Q: What are the two sequences?

A: The target is a putative Se/S carrier protein-like domain-containing protein from Eubacterium: MRDSDYGIIAFENTHSAMTAERVLTGLLDFILMPTPREIAAGCGIAMRLSLEAVPEALAQLDTAGFDSSLRQAYRIITDDGAPRAEALPG

The starting design is an 88-residue minibinder: DDELFELADKFIRFLNEAENREDFPENYDEFEDRARELMEEILDLAEELEEELEDDEEDEDELYFIRRVVTRARIFLQYFKDRFLELQ

Folding the sequences together gives this model.
């Protein structure tokens, strides 16, 4: 079990990342950070949040009318120090 | 404003790709010089846009986005500077 696993939502551009920040601020705990190197796509801005909060974050974005083609969720797995990214459904 | 977001996209992509260079982390001086140039462009444009909003009409949403872009750019720049120091 990895206590350092976390969720990442990657965005296609800065505007979509800031829009998502605006929607989720006050609803969920998150930070914006550089996209982890394990994720090869996107503009370089990602949202880090607890892994279990990812489904609610995506649901809130969908409810706000956020274009789902502008974001992709990932699980970051930090087993023995070499992080890996797995795409999450949604 | 589209122009500010486009500058921010360029800056953040530049920061994220710094680790992919063959001369990383020895390229710190070159990285820092270019990062400073891009950050100054962002700051200049953000200042101009904020002044326009104060003059004509106040739009709390637009001011929010301008300030968040600047804040993110500063934090990301510091993050990558710290990574250079860690790996040297």
């Amino acid at each position: 079990m990895r206590d350092s696993d976390y969720g990442i939502i990657a965005f296609e551009n800065t505007h979509s990342a800031m829009t998502a920040e605006r929607v989720l601020t006050g609803l969920l705990d998150f930070i914006l950070m550089p996209t982890p190197r394990e994720i090869a796509a996107g503009c370089g801005i990602a949202m880090r949040l607890s892994l279990e909060a990812v489904p609610e974050a995506l649901a809130q974005l969908d409810t706000a009318g956020f274009d789902s083609s502008l974001r992709q969720a990932y699980r970051i797995i930090t087993d023995d120090g070499a992080p890996r990214a797995e795409a999450l459904p949604g | 404003d589209d122009e500010l977001f486009e500058l921010a996209d360029k800056f953040i992509r530049f920061l994220n790709e710094a680790e992919n260079r063959e001369d990383f982390p020895e390229n710190y001086d070159e990285f820092e010089d270019r990062a400073r140039e891009l950050m100054e462009e962002i700051l200049d444009l953000a200042e101009e846009l904020e002044e326009e909003l104060e003059d004509d009409e106040e739009d709390e949403d637009e001011l929010y986005f301008i300030r968040r872009v600047v804040t993110r750019a500063r934090i990301f720049l510091q993050y990558f500077k710290d990574r250079f120091l860690e790996l040297q």

Q: Where do they meet?

A: Binder helix 1 lies against the target's Asn13, Thr14, His15, Arg37, Gly44 and Ile45. Helix 3 covers the target's helical Met18, Thr19, Glu21 and Arg22, and strand residues Leu32 to Pro34. Every structure and outcome here is computed, and none is measured. Each round mutates the template, the best binder so far.

Q: What comes of aspartate in place of Arg68 and glycine in place of Arg72?

A: Computed binding drops sharply, with no reliable pose. In helix 3, Arg68 forms a salt bridge with target Glu21, and Arg72 rests on target Met18 and Leu32. Aspartate may repel Glu21, while glycine offers nothing to pack and tends to destabilize helices.

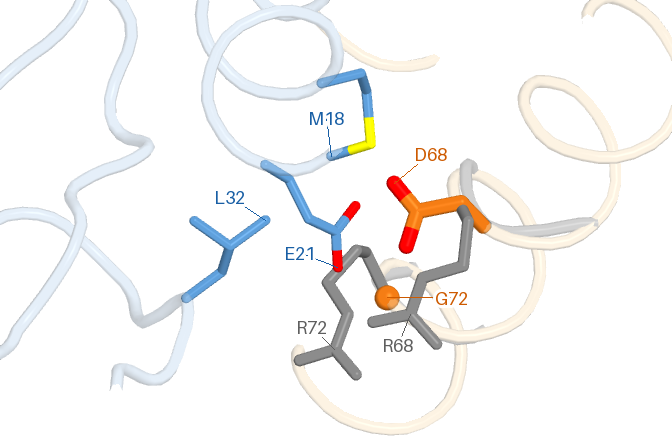
Aspartate and glycine in place of Arg68 and Arg72, laid onto the template's pose near target Met18, Glu21 and Leu32, with old side chains gray, new ones orange and target residues blue. The close-ups each come from a single predicted structure, whose polar contacts are dashed; the text follows the consensus of the predictions, so the two can differ.

Q: And tyrosine in place of Phe5, with phenylalanine in place of Glu19?

A: The modelled interaction gets much weaker, and the binder's placement becomes uncertain. In the template's helix 1, Phe5 lies on target Thr14 and His15, while Glu19 only grazes target Arg37. These contacts don't reveal which mutation is responsible.

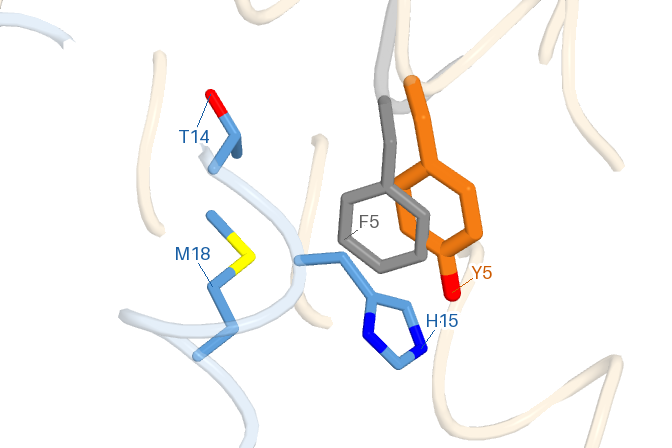
Tyrosine in place of Phe5, near target Thr14, His15 and Met18.

Q: What about isoleucine in place of Asn20 and leucine in place of Phe76?

A: Computed binding goes far down, leaving no dependable pose. Isoleucine cannot reproduce Asn20's hydrogen bond to target Arg37. Leucine may also cover less of the target's nonpolar Met33, Pro34 and Ile45 than Phe76 does.

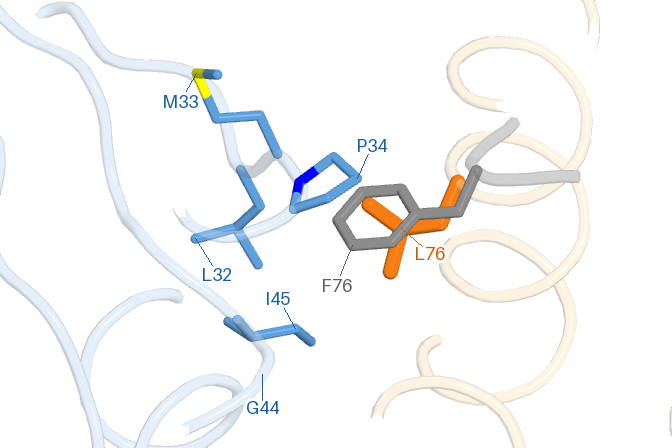
Leucine in place of Phe76, near target Met33, Pro34 and Ile45.

Q: Suppose histidine goes in place of Phe5 and tryptophan in place of Asp9?

A: The modelled interaction weakens greatly, and no convincing complex forms. Asp9 sits against target Asn13 and hydrogen-bonds to both the backbone and side chain of Thr14. Bulky tryptophan probably cannot do that job, though the more polar ring at position 5 may contribute.

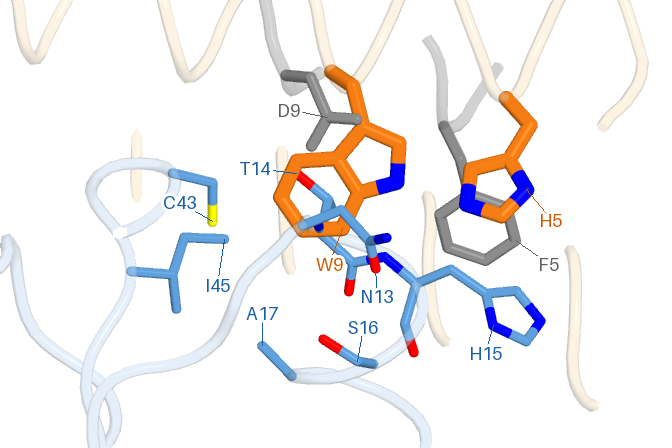
Histidine and tryptophan in place of Phe5 and Asp9, laid onto the template's pose near target Asn13, Thr14 and His15.

Q: How does aspartate fare in place of both Asn16 and Glu19?

A: Computed binding falls steeply, without a trustworthy pose. Asn16 hydrogen-bonds to the backbone of target Gly44, and a charge may be costly so close to that loop. Shortening Glu19 could also alter its faint contact with target Arg37.

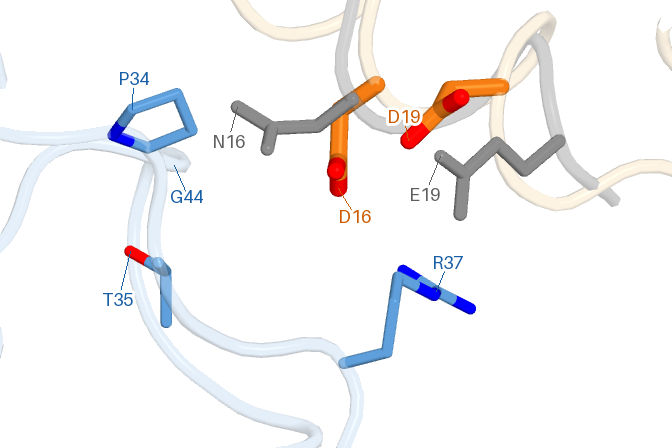
Aspartate in place of Asn16 and Glu19, laid onto the template's pose near target Arg37 and Gly44.

Q: What about valine in place of Phe5, alanine in place of Val69 and leucine in place of Phe80?

A: The result is a much weaker modelled interaction, with no clear placement. All three side chains shrink, plausibly thinning the packing on target Thr14 and His15, Met18, and Pro34, respectively.

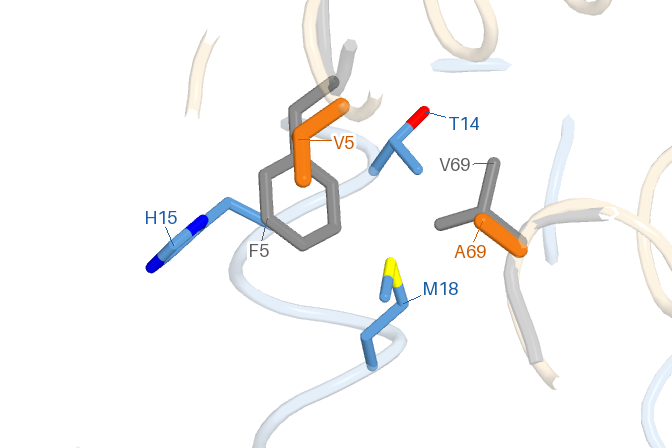
Valine and alanine in place of Phe5 and Val69, near target Thr14, His15 and Met18.

Q: And tryptophan in place of Arg13, aspartate in place of Phe65 and isoleucine in place of Phe80?

A: Computed binding goes down heavily, and the pose is unresolved. Phe65 covers target Met18, Thr19 and Arg22, where a short, charged side chain likely packs poorly. Arg13's light touch on target Cys43 and Phe80's contact with target Pro34 are also at stake.

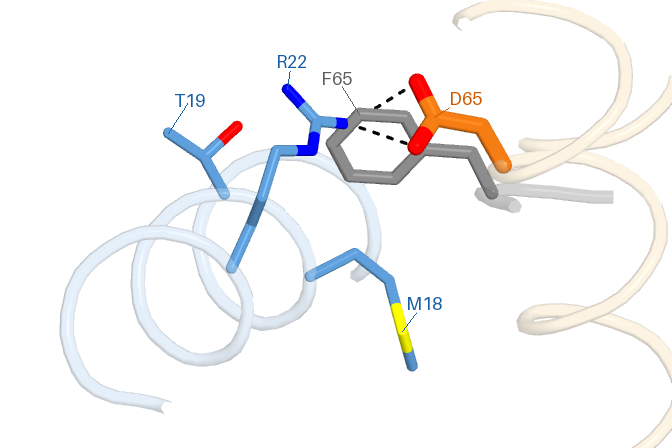
Aspartate in place of Phe65, near target Met18, Thr19 and Arg22.

Q: What happens with serine in place of Glu19 and histidine in place of Arg72?

A: Computed binding goes up sharply, and this becomes the template. Histidine keeps arginine's packing on target Met18 and Leu32 and adds packing and a hydrogen bond with Glu21, suggesting that a polar ring suits this mixed surface. Ser19 makes no lasting contact, though it may help indirectly. Binder Tyr79 gains a hydrogen bond to target Leu32's backbone.

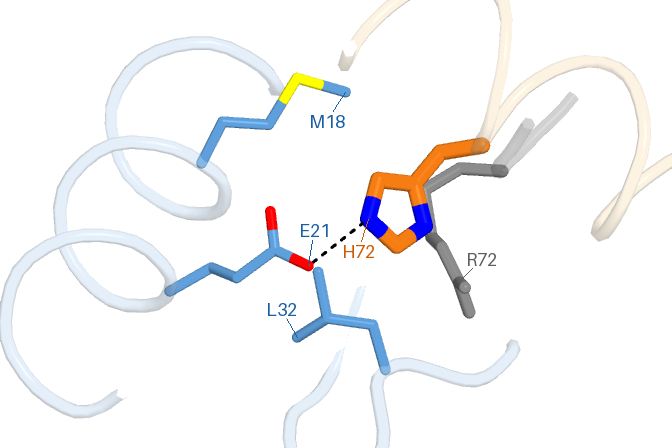
Histidine in place of Arg72, near target Met18, Glu21 and Leu32.

Q: What about glutamine in place of Phe5 and histidine in place of Tyr79?

A: The modelled interaction gets far weaker. Gln5 hydrogen-bonds to the backbone of target His15 but leaves Thr14. His79 keeps target Pro34 but loses Met33 and the bond to Leu32. Losing both large rings probably outweighs the new bond.

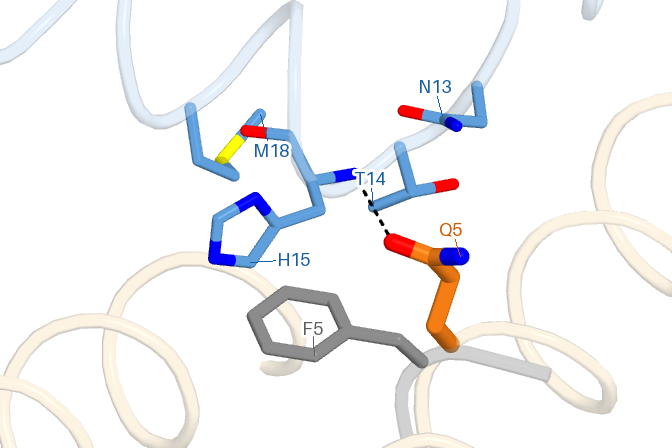
Glutamine in place of Phe5, near target Asn13, Thr14 and His15.

Q: And tyrosine in place of Phe5, arginine in place of Asn20 and methionine in place of Phe76?

A: Computed binding stays about level, so the template stands. Tyr5 keeps target His15 but loses Thr14, and Met76 keeps target Met33, Pro34 and Ile45 but loses Leu32. Arg20 hydrogen-bonds to the target backbone at Thr35 and Pro36, perhaps offsetting those losses.

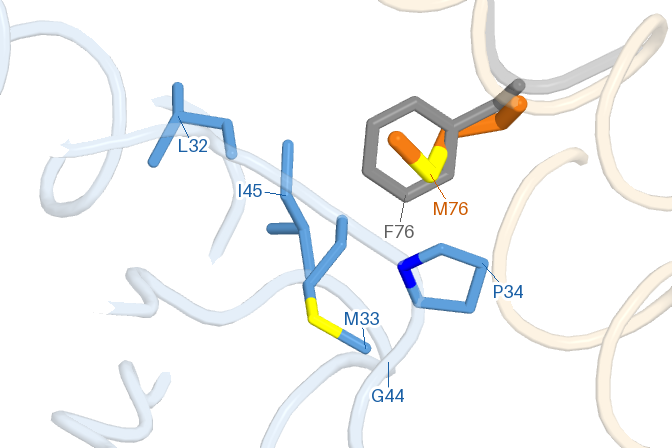
Methionine in place of Phe76, near target Leu32, Met33, Pro34 and Ile45.

Q: What follows from arginine in place of Glu17, glutamate in place of Asp61 and phenylalanine in place of His72?

A: The modelled interaction gets stronger, and all three carry forward. Phe72 gives up the hydrogen bond to target Glu21 but extends its packing to Ile45, a plausible benefit of a larger nonpolar ring. Position 17 has no stable target contact either way, and Glu61 loses aspartate's salt bridge to target Arg22.

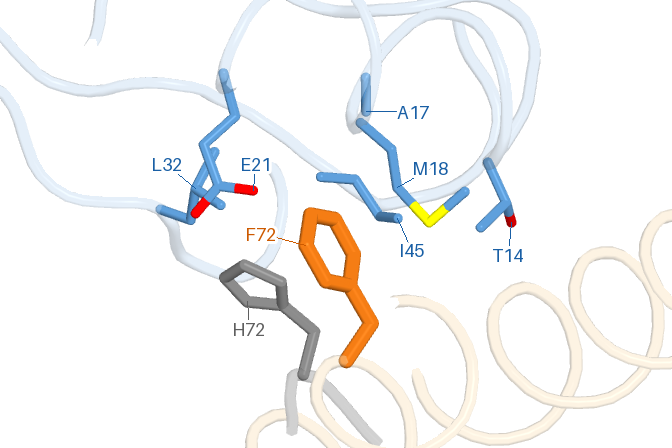
Phenylalanine in place of His72, near target Met18, Glu21, Leu32 and Ile45.

Q: What about methionine in place of Phe65 and alanine in place of Glu86?

A: Computed binding takes a large step down. Met65 keeps target Met18 and adds His15, while position 86 stays off the interface. Binder Val69 loses target Met18, and Tyr79 loses its bond to target Leu32, but the contacts don't fully explain so large a fall.

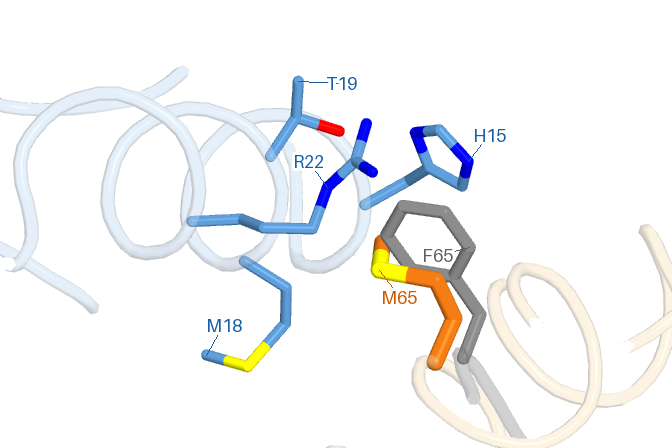
Methionine in place of Phe65, near target His15 and Met18.

Q: And phenylalanine in place of Ile12, with tyrosine in place of Phe72?

A: Computed binding goes up, making this the template. Phe12 trades target Gly44 for Thr14 while keeping Ile45, and neighbouring binder Arg13 gains a backbone-to-backbone hydrogen bond with target Cys43. Tyr72 leaves Ile45 but restores the hydrogen bond to target Glu21, combining a large ring with a polar tip. Either mutation could supply the gain.

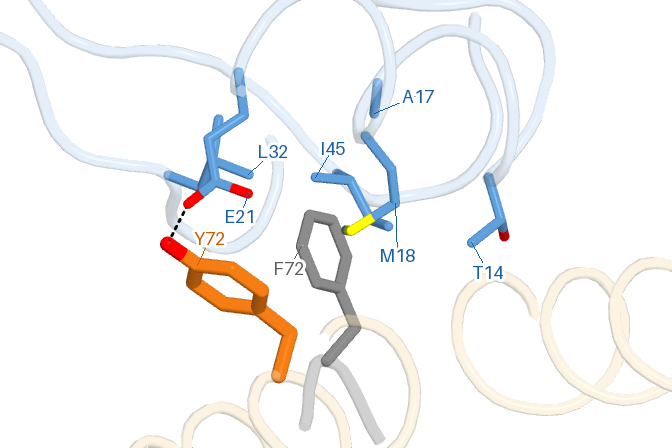
Tyrosine in place of Phe72, near target Met18, Glu21, Leu32 and Ile45.

Q: How about leucine in place of Phe5, glutamate in place of Asn20 and lysine in place of Tyr72?

A: The modelled interaction weakens. Leu5 loses target Thr14, and Glu20 touches target Arg37 as asparagine does. Lys72 retains target Met18 and Leu32 and forms a salt bridge with Glu21, but that pairing apparently fails to repay the loss of two rings.

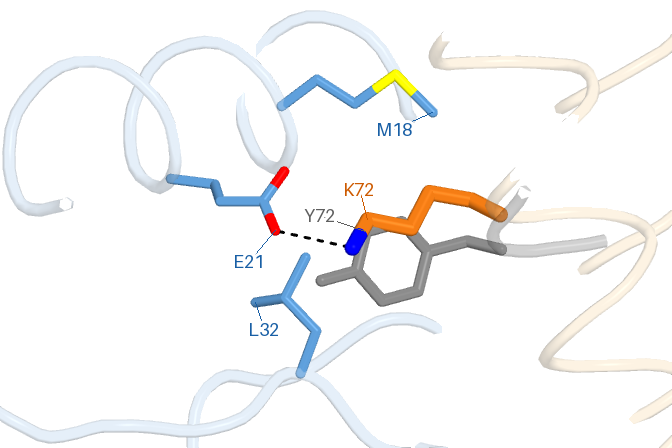
Lysine in place of Tyr72, near target Met18, Glu21 and Leu32.

Q: What comes of glutamate in place of Ala8, valine in place of Arg13 and tyrosine in place of Phe76?

A: Computed binding plunges, with no credible pose. Glutamate may crowd target Thr14, where Ala8 fits. Valine cannot reproduce Arg13's side-chain bonds to the backbone of target Glu12 and Gly42, and tyrosine brings a hydroxyl to the nonpolar patch around target Pro34. Their shares are unknown.

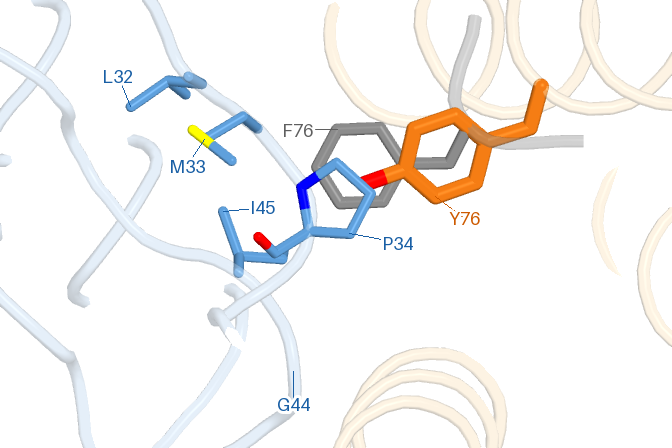
Tyrosine in place of Phe76, laid onto the template's pose near target Leu32, Met33, Pro34 and Ile45.

Q: And tyrosine in place of Phe5, with isoleucine in place of Phe12?

A: A far weaker modelled interaction results. Tyr5 preserves the contacts with target Thr14 and His15. Ile12 shifts from target Thr14 back to Gly44, and binder Arg13 loses its hold on target Glu12 and Cys43. The ring at position 12 may help seat helix 1 against that loop region.

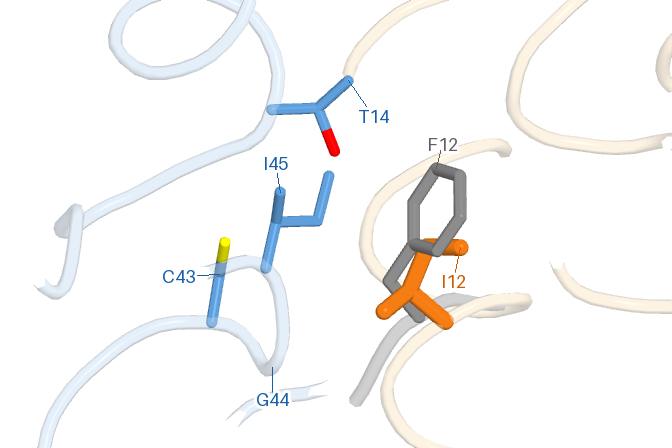
Isoleucine in place of Phe12, near target Thr14, Gly44 and Ile45.

Q: What about tyrosine in place of Phe5, glycine in place of Arg13 and valine in place of Asn16?

A: Computed binding is essentially unchanged, and the template stays. Tyr5 again keeps its contacts, pointing to position 12 as the likelier cause of the previous round's fall. Gly13 retains only the backbone bond to target Cys43, while Val16 adds target Pro34 to Gly44, possibly compensating.

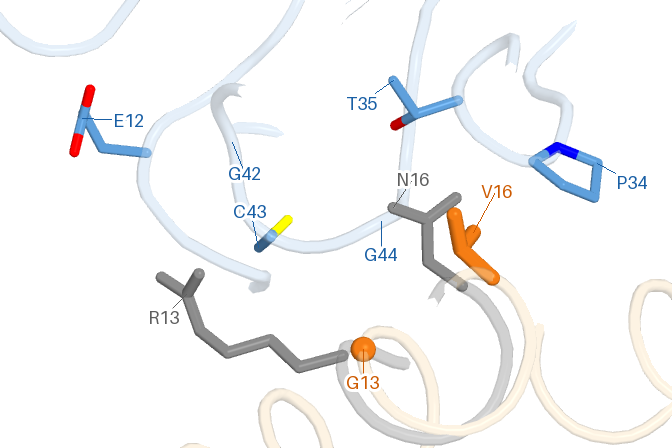
Glycine and valine in place of Arg13 and Asn16, near target Pro34, Cys43 and Gly44.

Q: And leucine in place of both Phe5 and Phe12, with glutamine in place of Phe76?

A: The modelled interaction gets much weaker. Both leucines lose target Thr14, and Gln76 keeps only target Pro34, leaving Leu32, Met33 and Ile45. Reduced nonpolar coverage by both helices is the likely cause.

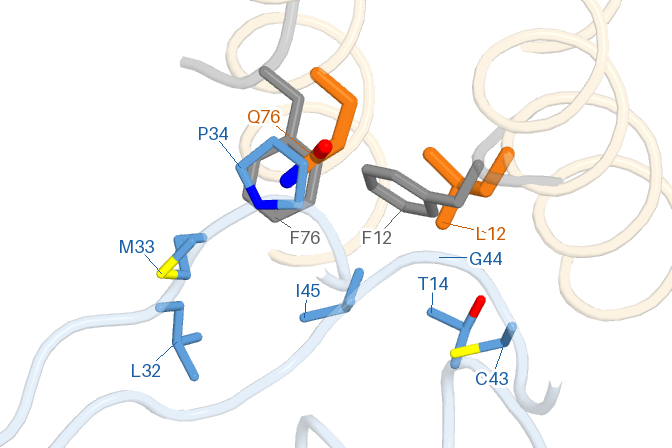
Leucine and glutamine in place of Phe12 and Phe76, near target Thr14, Leu32, Pro34 and Ile45.

Q: Which design comes out best?

A: The template carrying Phe12, Arg17, Ser19, Glu61 and Tyr72 does, with a confidently predicted interface and computed binding far above the start: DDELFELADKFFRFLNRASNREDFPENYDEFEDRARELMEEILDLAEELEEELEDDEEDEEELYFIRRVVTYARIFLQYFKDRFLELQ

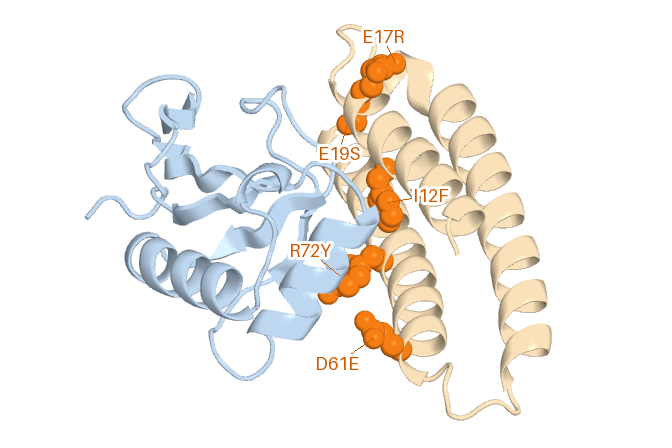
The final complex, with the target pale blue, the binder pale orange and side chains that differ from the start as orange spheres.

Q: What does this target want from a binder?

A: The predictions favor aromatic packing supported by well-placed polar groups, though mutations come in groups, so individual roles are inferred. On binder helix 1, they favor phenylalanine or tyrosine at 5 over target Thr14 and His15, small Ala8 and hydrogen-bonding Asp9 beside Thr14, and Phe12 between Thr14 and Ile45.

On helix 3, they favor Phe65 over target Met18, Arg68 paired with target Glu21, and a ring at 72, with tyrosine both covering Met18 and Leu32 and bonding to Glu21. Phe76, Tyr79 and Phe80 cover the target strand around Pro34, although methionine at 76 is tolerated in one combination.

The predictions argue against shrinking several of these rings together, making position 76 polar, adding bulk at 8 or 9, or placing acids at 16, 65 or 68.